The target is a bacterial Lin0512 family protein: MKQVMFVELGMGVDLHGQDVTKAAVRAVRNAIERNSMPGMRALVDGDTSRMQVRVHLAVPADADQLDVEAVRAVFPYGQVSVQVGPGGMLAPSGIFLADKNDRNEMIYVVNAAIEVGV

The starting antibody Fv, numbered sequentially along each chain, is: VH: EVQLVESGGGLVQPGGSLRLSCAASGFKLSSSAMNWVRQAPGKGLEWVGEIRTRYKKYTTHYAESVKGRFTISRDDSKNSLYLQMNSLKTEDTAVYYCARLNRYRVLDPELDQKESPWGQGTTVTVSS VL: DIVMTQTPLSLSVTPGQPASISCKSSQSLEDGFGDIFLNWVLQKPGQSPQRLIYEVSNRLSGVPDRFSGSGSGTDFTLKISRVEAEDVGVYYCMQFNDLLTFGQGTKLEIK

A model of the two together, with the target as the first chain:
């Protein structure tokens, strides 16, 4: 990435089922939904395939279960890189819901930082 | 513990068919693109093909040497990957492995320890 | 497809001496971000392949620090600073920036 134009921050949770992919996708969507990127279309001369997106995910557990293609699918245009490290939070929910596929009583919280540029 | 177990190999005549299975445990197969790799006796590793996740519409790609003869499929509900081999040739004789590869950067080696190891493979012998 | 070329194809090393294995790709391994999905694997006699190095230079847990990987662009190297008897086997570079491809392998033997 030659130049970072925006850094977007987000958080995603999975309340039950301990699904790190759901939490990650929600984190990424949360990050992009809160921001406007004025001038990006002009910067890429209307060619959105030139947009570069780097997704930094901080996950509390089960990083090896992360479906990176689901995370990439959030971005209909551009080139997407995904980088995964430790972080986020395991938060106690106090409830076990077998019909929601819980494996334990922990809420998965994932943080996302998204660099957008050229 | 992440494991991949290949099965279904055996002796088959040229022109025959065989179906290999790969059972995954310790992770959800639905979360990953999967690959088949083979190794002929005394030879190196050779990629056979891939199948993507539902987010890429289960798209498959194959090596030219097997295109049109081999079909990769998956059953995510059974956590299993399959390789259907038709019109087998003697040059298809090999040990077959399934493999999981992640196309994302990993910042912590502890996280990478849970990446998929190679299985033991399953042997396919094609001879008259 | 990206062709991976390893040299040498065979290596005979006195225990305690260094070894170096080269892997060259037919095109630059880069996804526009500088991310390089190049791994080194070792297949010991009679065993399945096992991962040694991921993302060019990162050792897997349990891999001795005498193993090091380096490189960029089209040129990648695996080095063993002091070869031991347990290092015998065939070493492969592999890339998956695009469709998965392997080098031809390098057989390491103890002299």
């Amino acid at each position: 990435m030659k130049q970072v134009m925006f850094v977007e921050l987000g958080m995603g949770v999975d309340l039950h089922g301990q699904d790190v992919t759901k939490a990650a996708v929600r984190a990424v969507r949360n990050a992009i939904e809160r921001n406007s990127m004025p001038g990006m279309r002009a910067l890429v001369d209307g060619d959105t395939s030139r947009m570069q997106v780097r997704v930094h995910l901080a996950v509390p557990a089960d990083a090896d279960q992360l479906d990176v293609e689901a995370v990439r699918a959030v971005f209909p245009y551009g080139q997407v890189s995904v980088q995964v490290g430790p972080g986020g939070m395991l938060a106690p929910s106090g409830i076990f819901l077998a019909d929601k596929n819980d494996r334990n009583e922990m809420i998965y919280v994932v943080n996302a930082a998204i660099e957008v540029g050229v | 513990e992440v494991q991949l177990v290949e099965s279904g190999g055996g002796l088959v005549q040229p022109g025959g068919s065989l179906r290999l299975s790969c059972a995954a445990s310790g992770f959800k197969l639905s979360s990953s693109a999967m690959n088949w790799v083979r190794q002929a006796p005394g030879k190196g590793l050779e990629w056979v093909g891939e199948i993507r996740t539902r987010y890429k519409k289960y798209t498959t790609h194959y090596a030219e040497s097997v295109k049109g003869r081999f079909t990769i499929s998956r059953d995510d509900s059974k956590n299993s990957l399959y390789l259907q081999m038709n019109s087998l040739k003697t040059e298809d004789t090999a040990v077959y492995y399934c493999a999981r590869l992640n196309r994302y950067r990993v910042l912590d080696p502890e996280l990478d320890q849970k990446e998929s190891p190679w299985g033991q493979g399953t042997t396919v012998t094609v001879s008259s | 497809d990206i062709v991976m070329t390893q040299t040498p194809l065979s290596l005979s090393v006195t225990p305690g001496q260094p070894a170096s294995i080269s892997c060259k790709s037919s095109q630059s391994l880069e996804d526009g971000f500088g991310d390089i999905f190049l791994n080194w694997v070792l297949q010991k006699p009679g065993q399945s392949p096992q991962r040694l190095i991921y993302e060019v230079s990162n050792r897997l847990s349990g891999v001795p620090d005498r193993f090091s990987g380096s490189g960029s662009g089209t040129d990648f190297t695996l080095k063993i600073s002091r070869v031991e008897a347990e290092d015998v086997g065939v070493y492969y570079c592999m890339q998956f920036n695009d469709l998965l491809t392997f080098g031809q392998g390098t057989k390491l033997e103890i002299k």

All structures and outcomes here are computed predictions, and none has been measured in an experiment.

## Round 1: Swaps in both chains

H:R52I + L:D31E + L:G32R alters the heavy (H:) and light (L:) chains; target residues carry no prefix. H:R52 forms a salt bridge with E69, L:D31 has no steady contact, and the L:G32 backbone hydrogen-bonds to M1 and Q52.

Predicted affinity decreases sharply, and no reliable binding pose emerges. Losing the salt bridge or crowding the glycine site could each be responsible.

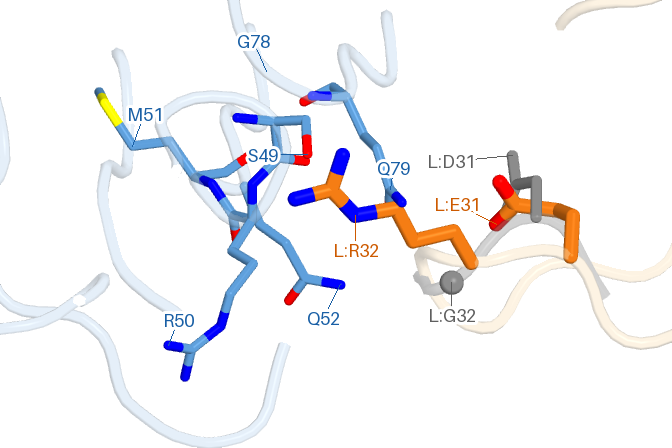
L:G32R and L:D31E are overlaid on the earlier pose near target Q52 and Q79, with old side chains gray, new ones orange and target residues blue. Here and below, any dashes link polar atoms that lie close in one sampled model; the description keeps to bonds found in a majority of the models.

## Round 2: Heavy position 115

H:E115L replaces a CDR-H3 glutamate that has no steady target contact.

The swap is expected to enhance affinity greatly, and this design becomes the reference. The leucine packs against D64, as H:L111 now does too, although H:Y104 loses its hydrogen bond to A63, and contacts with G85 and P86 lapse at H:L111 and H:D108. The gain probably combines new packing with removal of a negative charge near the acidic D64.

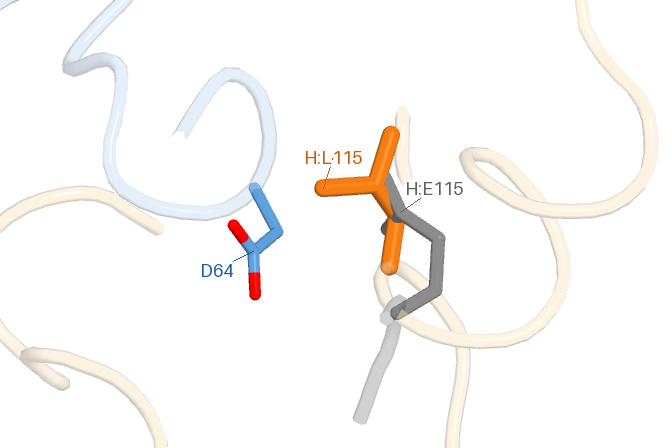
H:E115L is shown beside target D64.

## Round 3: Heavy position 105

H:R105Y changes a residue that pairs its backbone with V82 and V84 and rests against Q83, close to the like-charged R54.

Predicted affinity falls steeply, and the binder cannot be placed confidently. Removing an apparent charge conflict is not enough; perhaps the rigid ring fits poorly along this target strand.

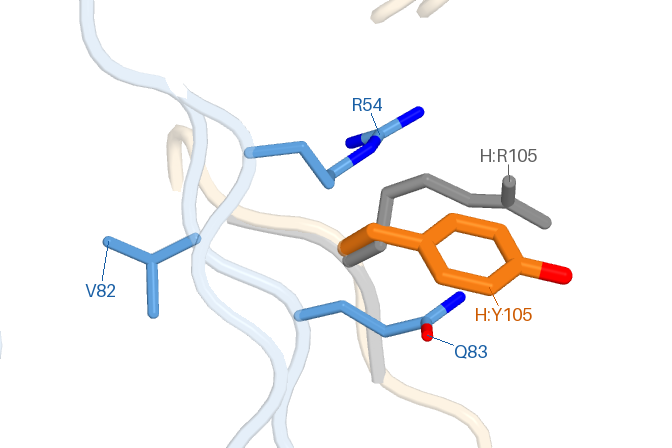
H:R105Y appears with target R54, V82 and Q83.

## Round 4: Two leucines and an aspartate

The swaps are H:L107Y + H:L115A + L:D35E. H:L107 touches Q83 and G85 and pairs its backbone with V84, while H:L115 contacts D64. L:D35 makes a salt bridge with R54 and a hydrogen bond to S81.

The variant is far inferior by the score and has no dependable pose. Alanine probably gives up the packing on D64, though the three effects cannot be separated.

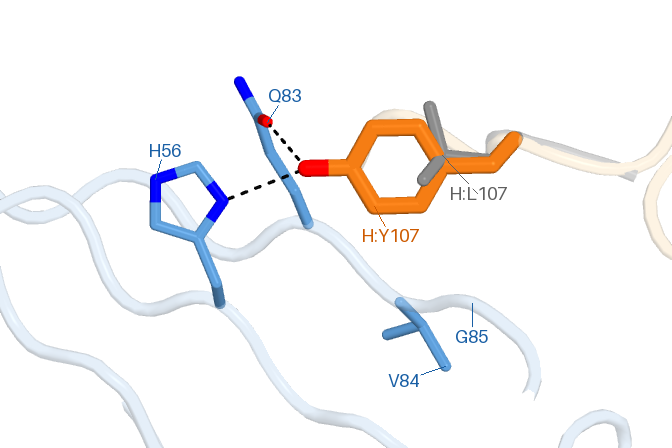
H:L107Y is drawn among target H56, Q83, V84 and G85.

## Round 5: Heavy position 107

H:L107H alone replaces the leucine lying along Q83, V84 and G85.

Predicted affinity decreases. Histidine keeps those contacts and adds a hydrogen bond to Q83, so the contacts do not explain the loss. One possibility is that stripping water from the polar ring costs more than the bond returns.

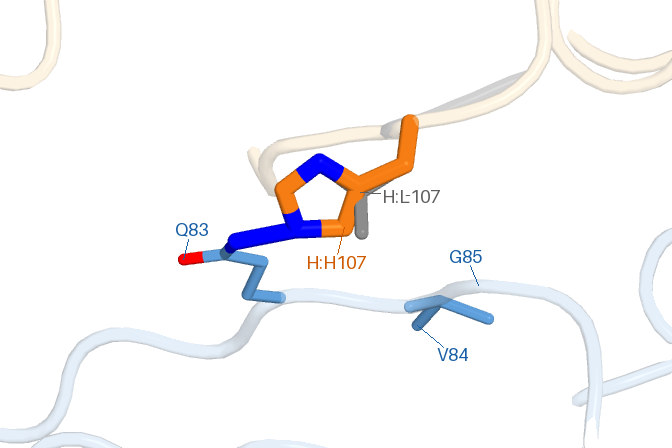
H:L107H is shown with target Q83, V84 and G85.

## Round 6: Three heavy-chain sites

In H:S31R + H:V106Y + H:K114H, the original serine touches D67, the valine grazes V84, and the lysine lies against D64.

The combination is predicted to destabilize the complex severely, leaving its geometry uncertain. Two larger side chains may crowd the interface, and histidine largely gives up a positive charge beside D64.

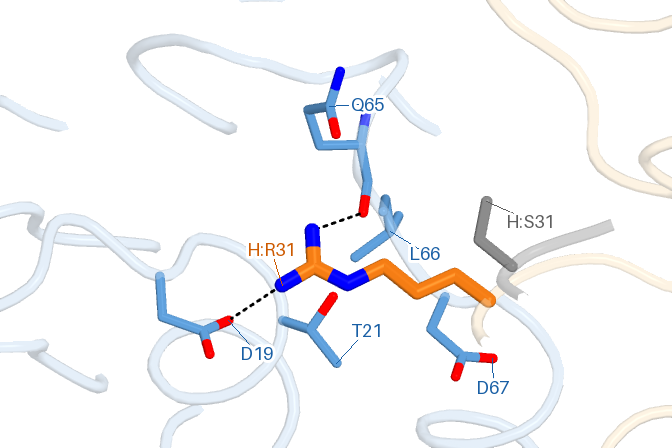
H:S31R appears near target Q65, L66 and D67.

## Round 7: Threonine, proline and glutamate

H:S31T + H:L107P + L:D35E alters the contacts with D67, with the Q83–G85 strand, and with R54 and S81, respectively.

These swaps are expected to reduce affinity. Threonine adds a contact with L66, but proline, which has no backbone NH, loses the hydrogen bond to V84 as well as the G85 contact. Glutamate keeps the bond to S81 without the R54 salt bridge. The losses at either site could account for the result.

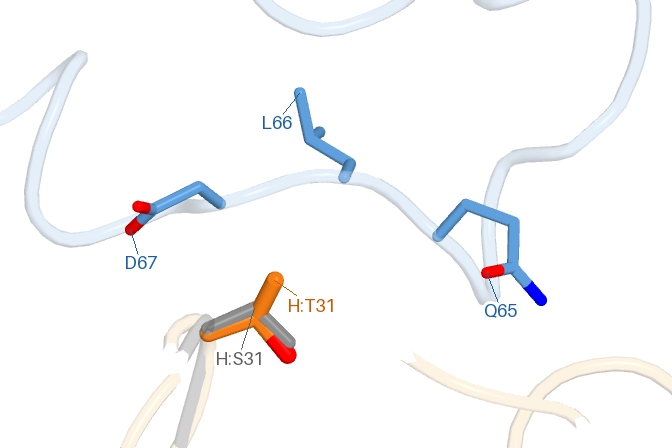
H:S31T is drawn with target Q65, L66 and D67.

## Round 8: Threonine, tyrosine and glutamate

H:S31T + H:L107Y + L:D35E revisits the same residues, which face D67, Q83–G85, and R54 and S81.

Predicted affinity is lower than for the reference. Tyrosine keeps the V84 backbone bond, packs along the strand and hydrogen-bonds to Q83. However, R54 loses both its salt bridge and its bond to the L:F33 backbone, suggesting that glutamate is too long here. The drop is milder than in round 4, consistent with a benefit from keeping H:L115, although position H:31 also differs.

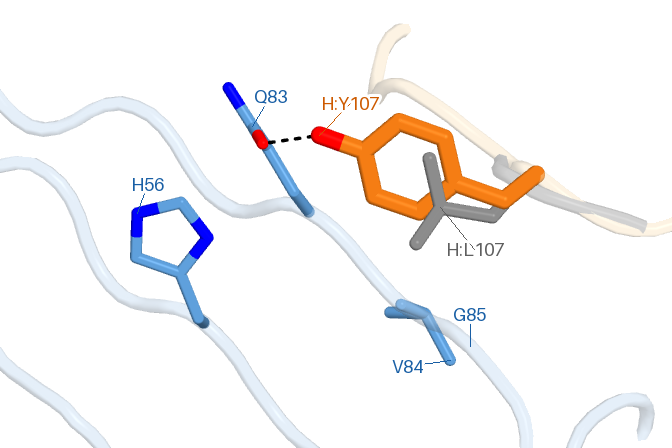
H:L107Y is shown against target H56, Q83, V84 and G85.

## Round 9: Heavy position 106

H:V106M lengthens a side chain that only brushes V84.

The variant is inferior by the score. Methionine packs against V84 and H:Y104 regains its bond to A63, but H:L111 loses contact with A63 and D64. The longer side chain may gain its contact at a neighbor's expense.

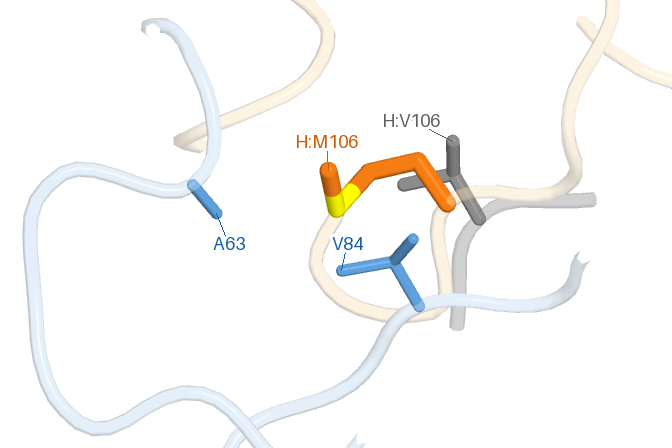
H:V106M appears with target A63 and V84.

## Round 10: Two rings and a glutamate

The swaps are H:L111F + H:K114Y + L:D35E. H:L111 sits against A63 and D64, H:K114 touches D64, and L:D35 engages R54 and S81.

A large decrease in predicted affinity follows, with no trustworthy pose. The rings may be too bulky around D64, and glutamate may again forfeit the salt bridge.

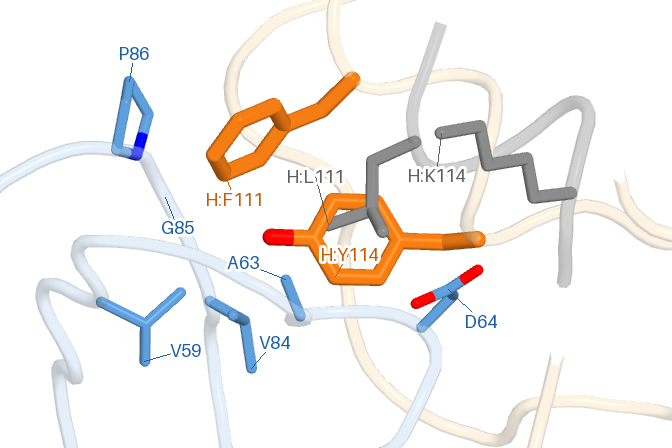
H:L111F and H:K114Y are drawn near target A63, D64 and V84–P86.

## Round 11: Heavy position 116

H:S116K adds a positive charge where serine makes no lasting target contact.

Predicted affinity is essentially unchanged, and the swap is not kept. Lysine finds no steady partner either, which probably explains the indifference.

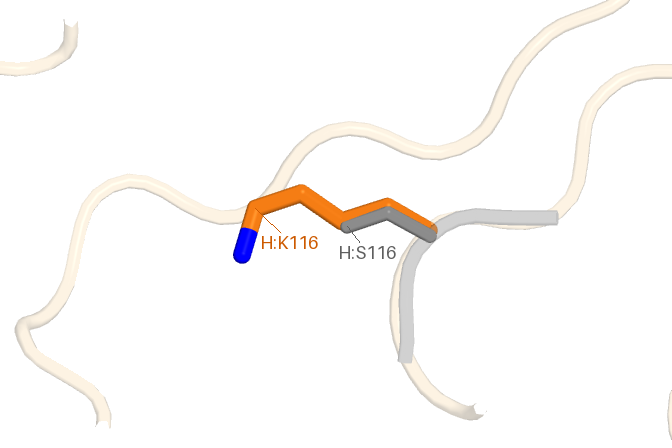
H:S116K is shown with no target residue close enough to draw.

## Round 12: Light position 33

L:F33Y adds a hydroxyl to a ring nestled among M1, Q52, V53, R54, Q79, V80 and S81.

The swap is predicted to destabilize the complex. Tyrosine retains packing only with M1, R54 and S81 and loses the backbone bond to R54, while L:D35 loses its bond to S81. The site seems too snug for the hydroxyl.

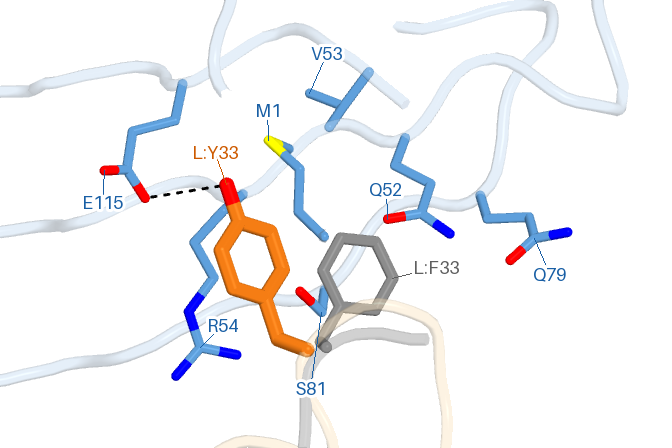
L:F33Y appears among target M1, Q52, V53, R54, Q79 and S81.

## Round 13: Swaps in three loops

H:S31R + H:R105L + L:G32Y replaces the serine on D67, the arginine running along V82–V84, and the glycine whose backbone bonds to M1.

Predicted affinity drops greatly, and no pose is convincing. Each position has already figured in a steep loss, so blame is hard to assign; bulk in place of the glycine or serine is one plausible cause.

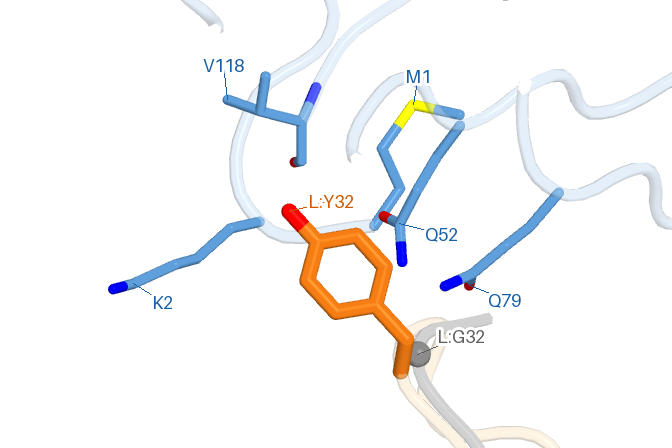
L:G32Y is overlaid on the earlier pose near target M1, K2, Q52 and Q79.

## Round 14: Three branched side chains

In H:S31V + H:N102I + H:L111V, the serine contacts D67, the asparagine has no steady target partner, and the leucine touches A63 and D64.

This design is far superior by the score and becomes the reference. Both valines keep their predecessors' contacts and isoleucine gains none, so the contacts do not explain the improvement. These β-branched residues might steady the loops in their bound shape, but no single swap can be credited.

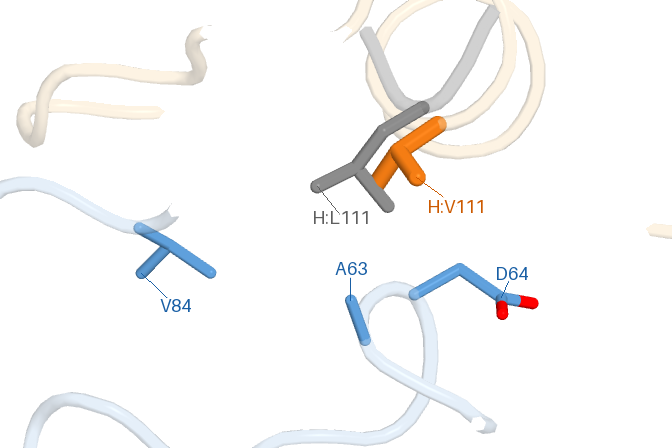
H:L111V is shown with target A63, D64 and V84.

## Round 15: Two rings and a charge reversal

The swaps are H:V111Y + H:K114F + L:D98K. H:V111 meets A63 and D64, H:K114 meets D64, and L:D98 has no stable target contact.

They are expected to reduce affinity markedly. Tyrosine keeps A63 but trades D64 for G85 and P86, while phenylalanine stays on D64. Elsewhere H:T53 gains hydrogen bonds to E69 and H:Y55 loses A73. The rings may shift the binder, though the charge changes could also matter.

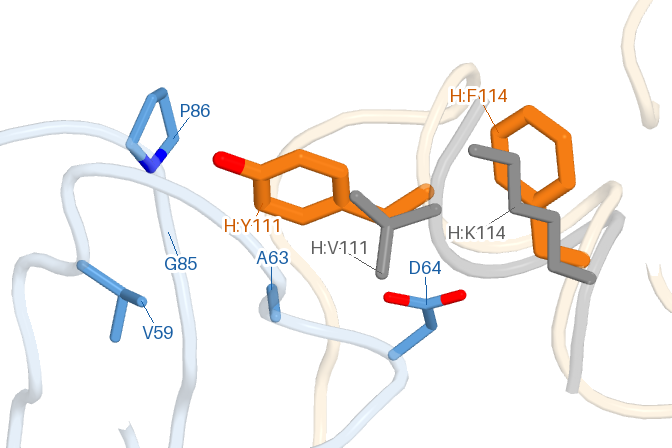
H:V111Y and H:K114F appear near target A63, D64, G85 and P86.

## Round 16: Along CDR-H3

H:R105I + H:L107Y + H:L115A changes two residues paired with the V82–G85 strand and the leucine on D64.

Predicted affinity decreases strongly. The backbone pairing survives and tyrosine bonds to Q83, but the G85 contact goes, alanine scarcely reaches D64, and H:G26 loses its bond to Q65. Lost packing is a likely contributor, and removing the charge near R54 does not make up for the losses.

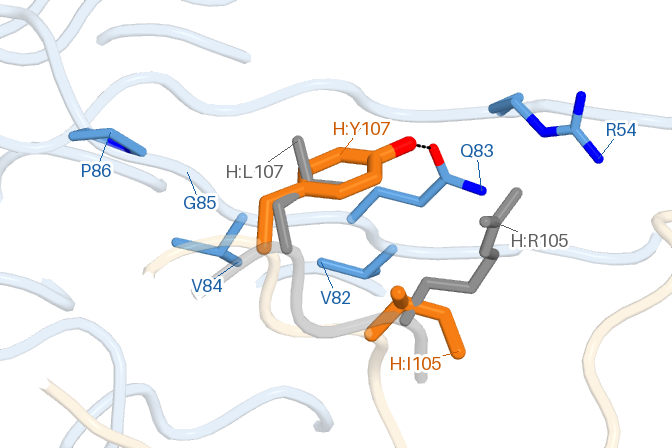
H:R105I and H:L107Y are drawn with target R54 and V82–P86.

## What the predictions favor

The best design comes from round 14 and carries H:S31V + H:N102I + H:L111V + H:E115L. Its modelled interface is confident, and its predicted affinity is far above that of the start.

Its sequence is: VH: EVQLVESGGGLVQPGGSLRLSCAASGFKLSVSAMNWVRQAPGKGLEWVGEIRTRYKKYTTHYAESVKGRFTISRDDSKNSLYLQMNSLKTEDTAVYYCARLIRYRVLDPEVDQKLSPWGQGTTVTVSS VL: DIVMTQTPLSLSVTPGQPASISCKSSQSLEDGFGDIFLNWVLQKPGQSPQRLIYEVSNRLSGVPDRFSGSGSGTDFTLKISRVEAEDVGVYYCMQFNDLLTFGQGTKLEIK

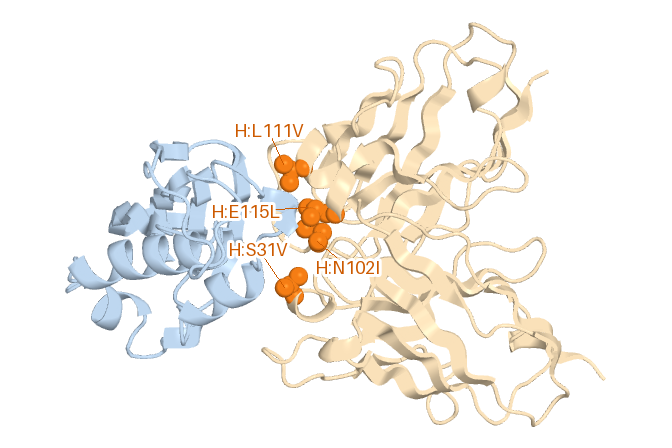
The final complex shows the target in pale blue and the binder in pale orange, with side chains that differ from the start as orange spheres.

The predictions favor a CDR-H3 that pairs its backbone with target V82 and V84, with arginine at H:105, leucine at H:107 and a compact valine between them. Around A63 and D64, they favor aliphatic residues at H:111 and H:115 alongside H:K114. Valine at H:31 and H:111 and isoleucine at H:102 are supported only as a set. On the light chain, the preferred arrangement is L:G32 against M1, L:F33 between the Q52–R54 and Q79–S81 strands, and L:D35 bridging to R54. H:G26, H:Y55, H:R103 and H:Y104 also carry the interface, but alternatives there are untested.

The predictions argue against glutamate at H:115, tyrosine at H:105 or L:33, methionine at H:106 and histidine at H:107. Combined swaps also cast doubt on rings at H:111 and H:114, proline or tyrosine at H:107, large residues at H:31 and L:32, and glutamate at L:35. On this target, an added hydrogen bond or a bigger side chain does not by itself raise predicted affinity; the favored designs preserve the strand pairing and surround it with modestly sized nonpolar side chains.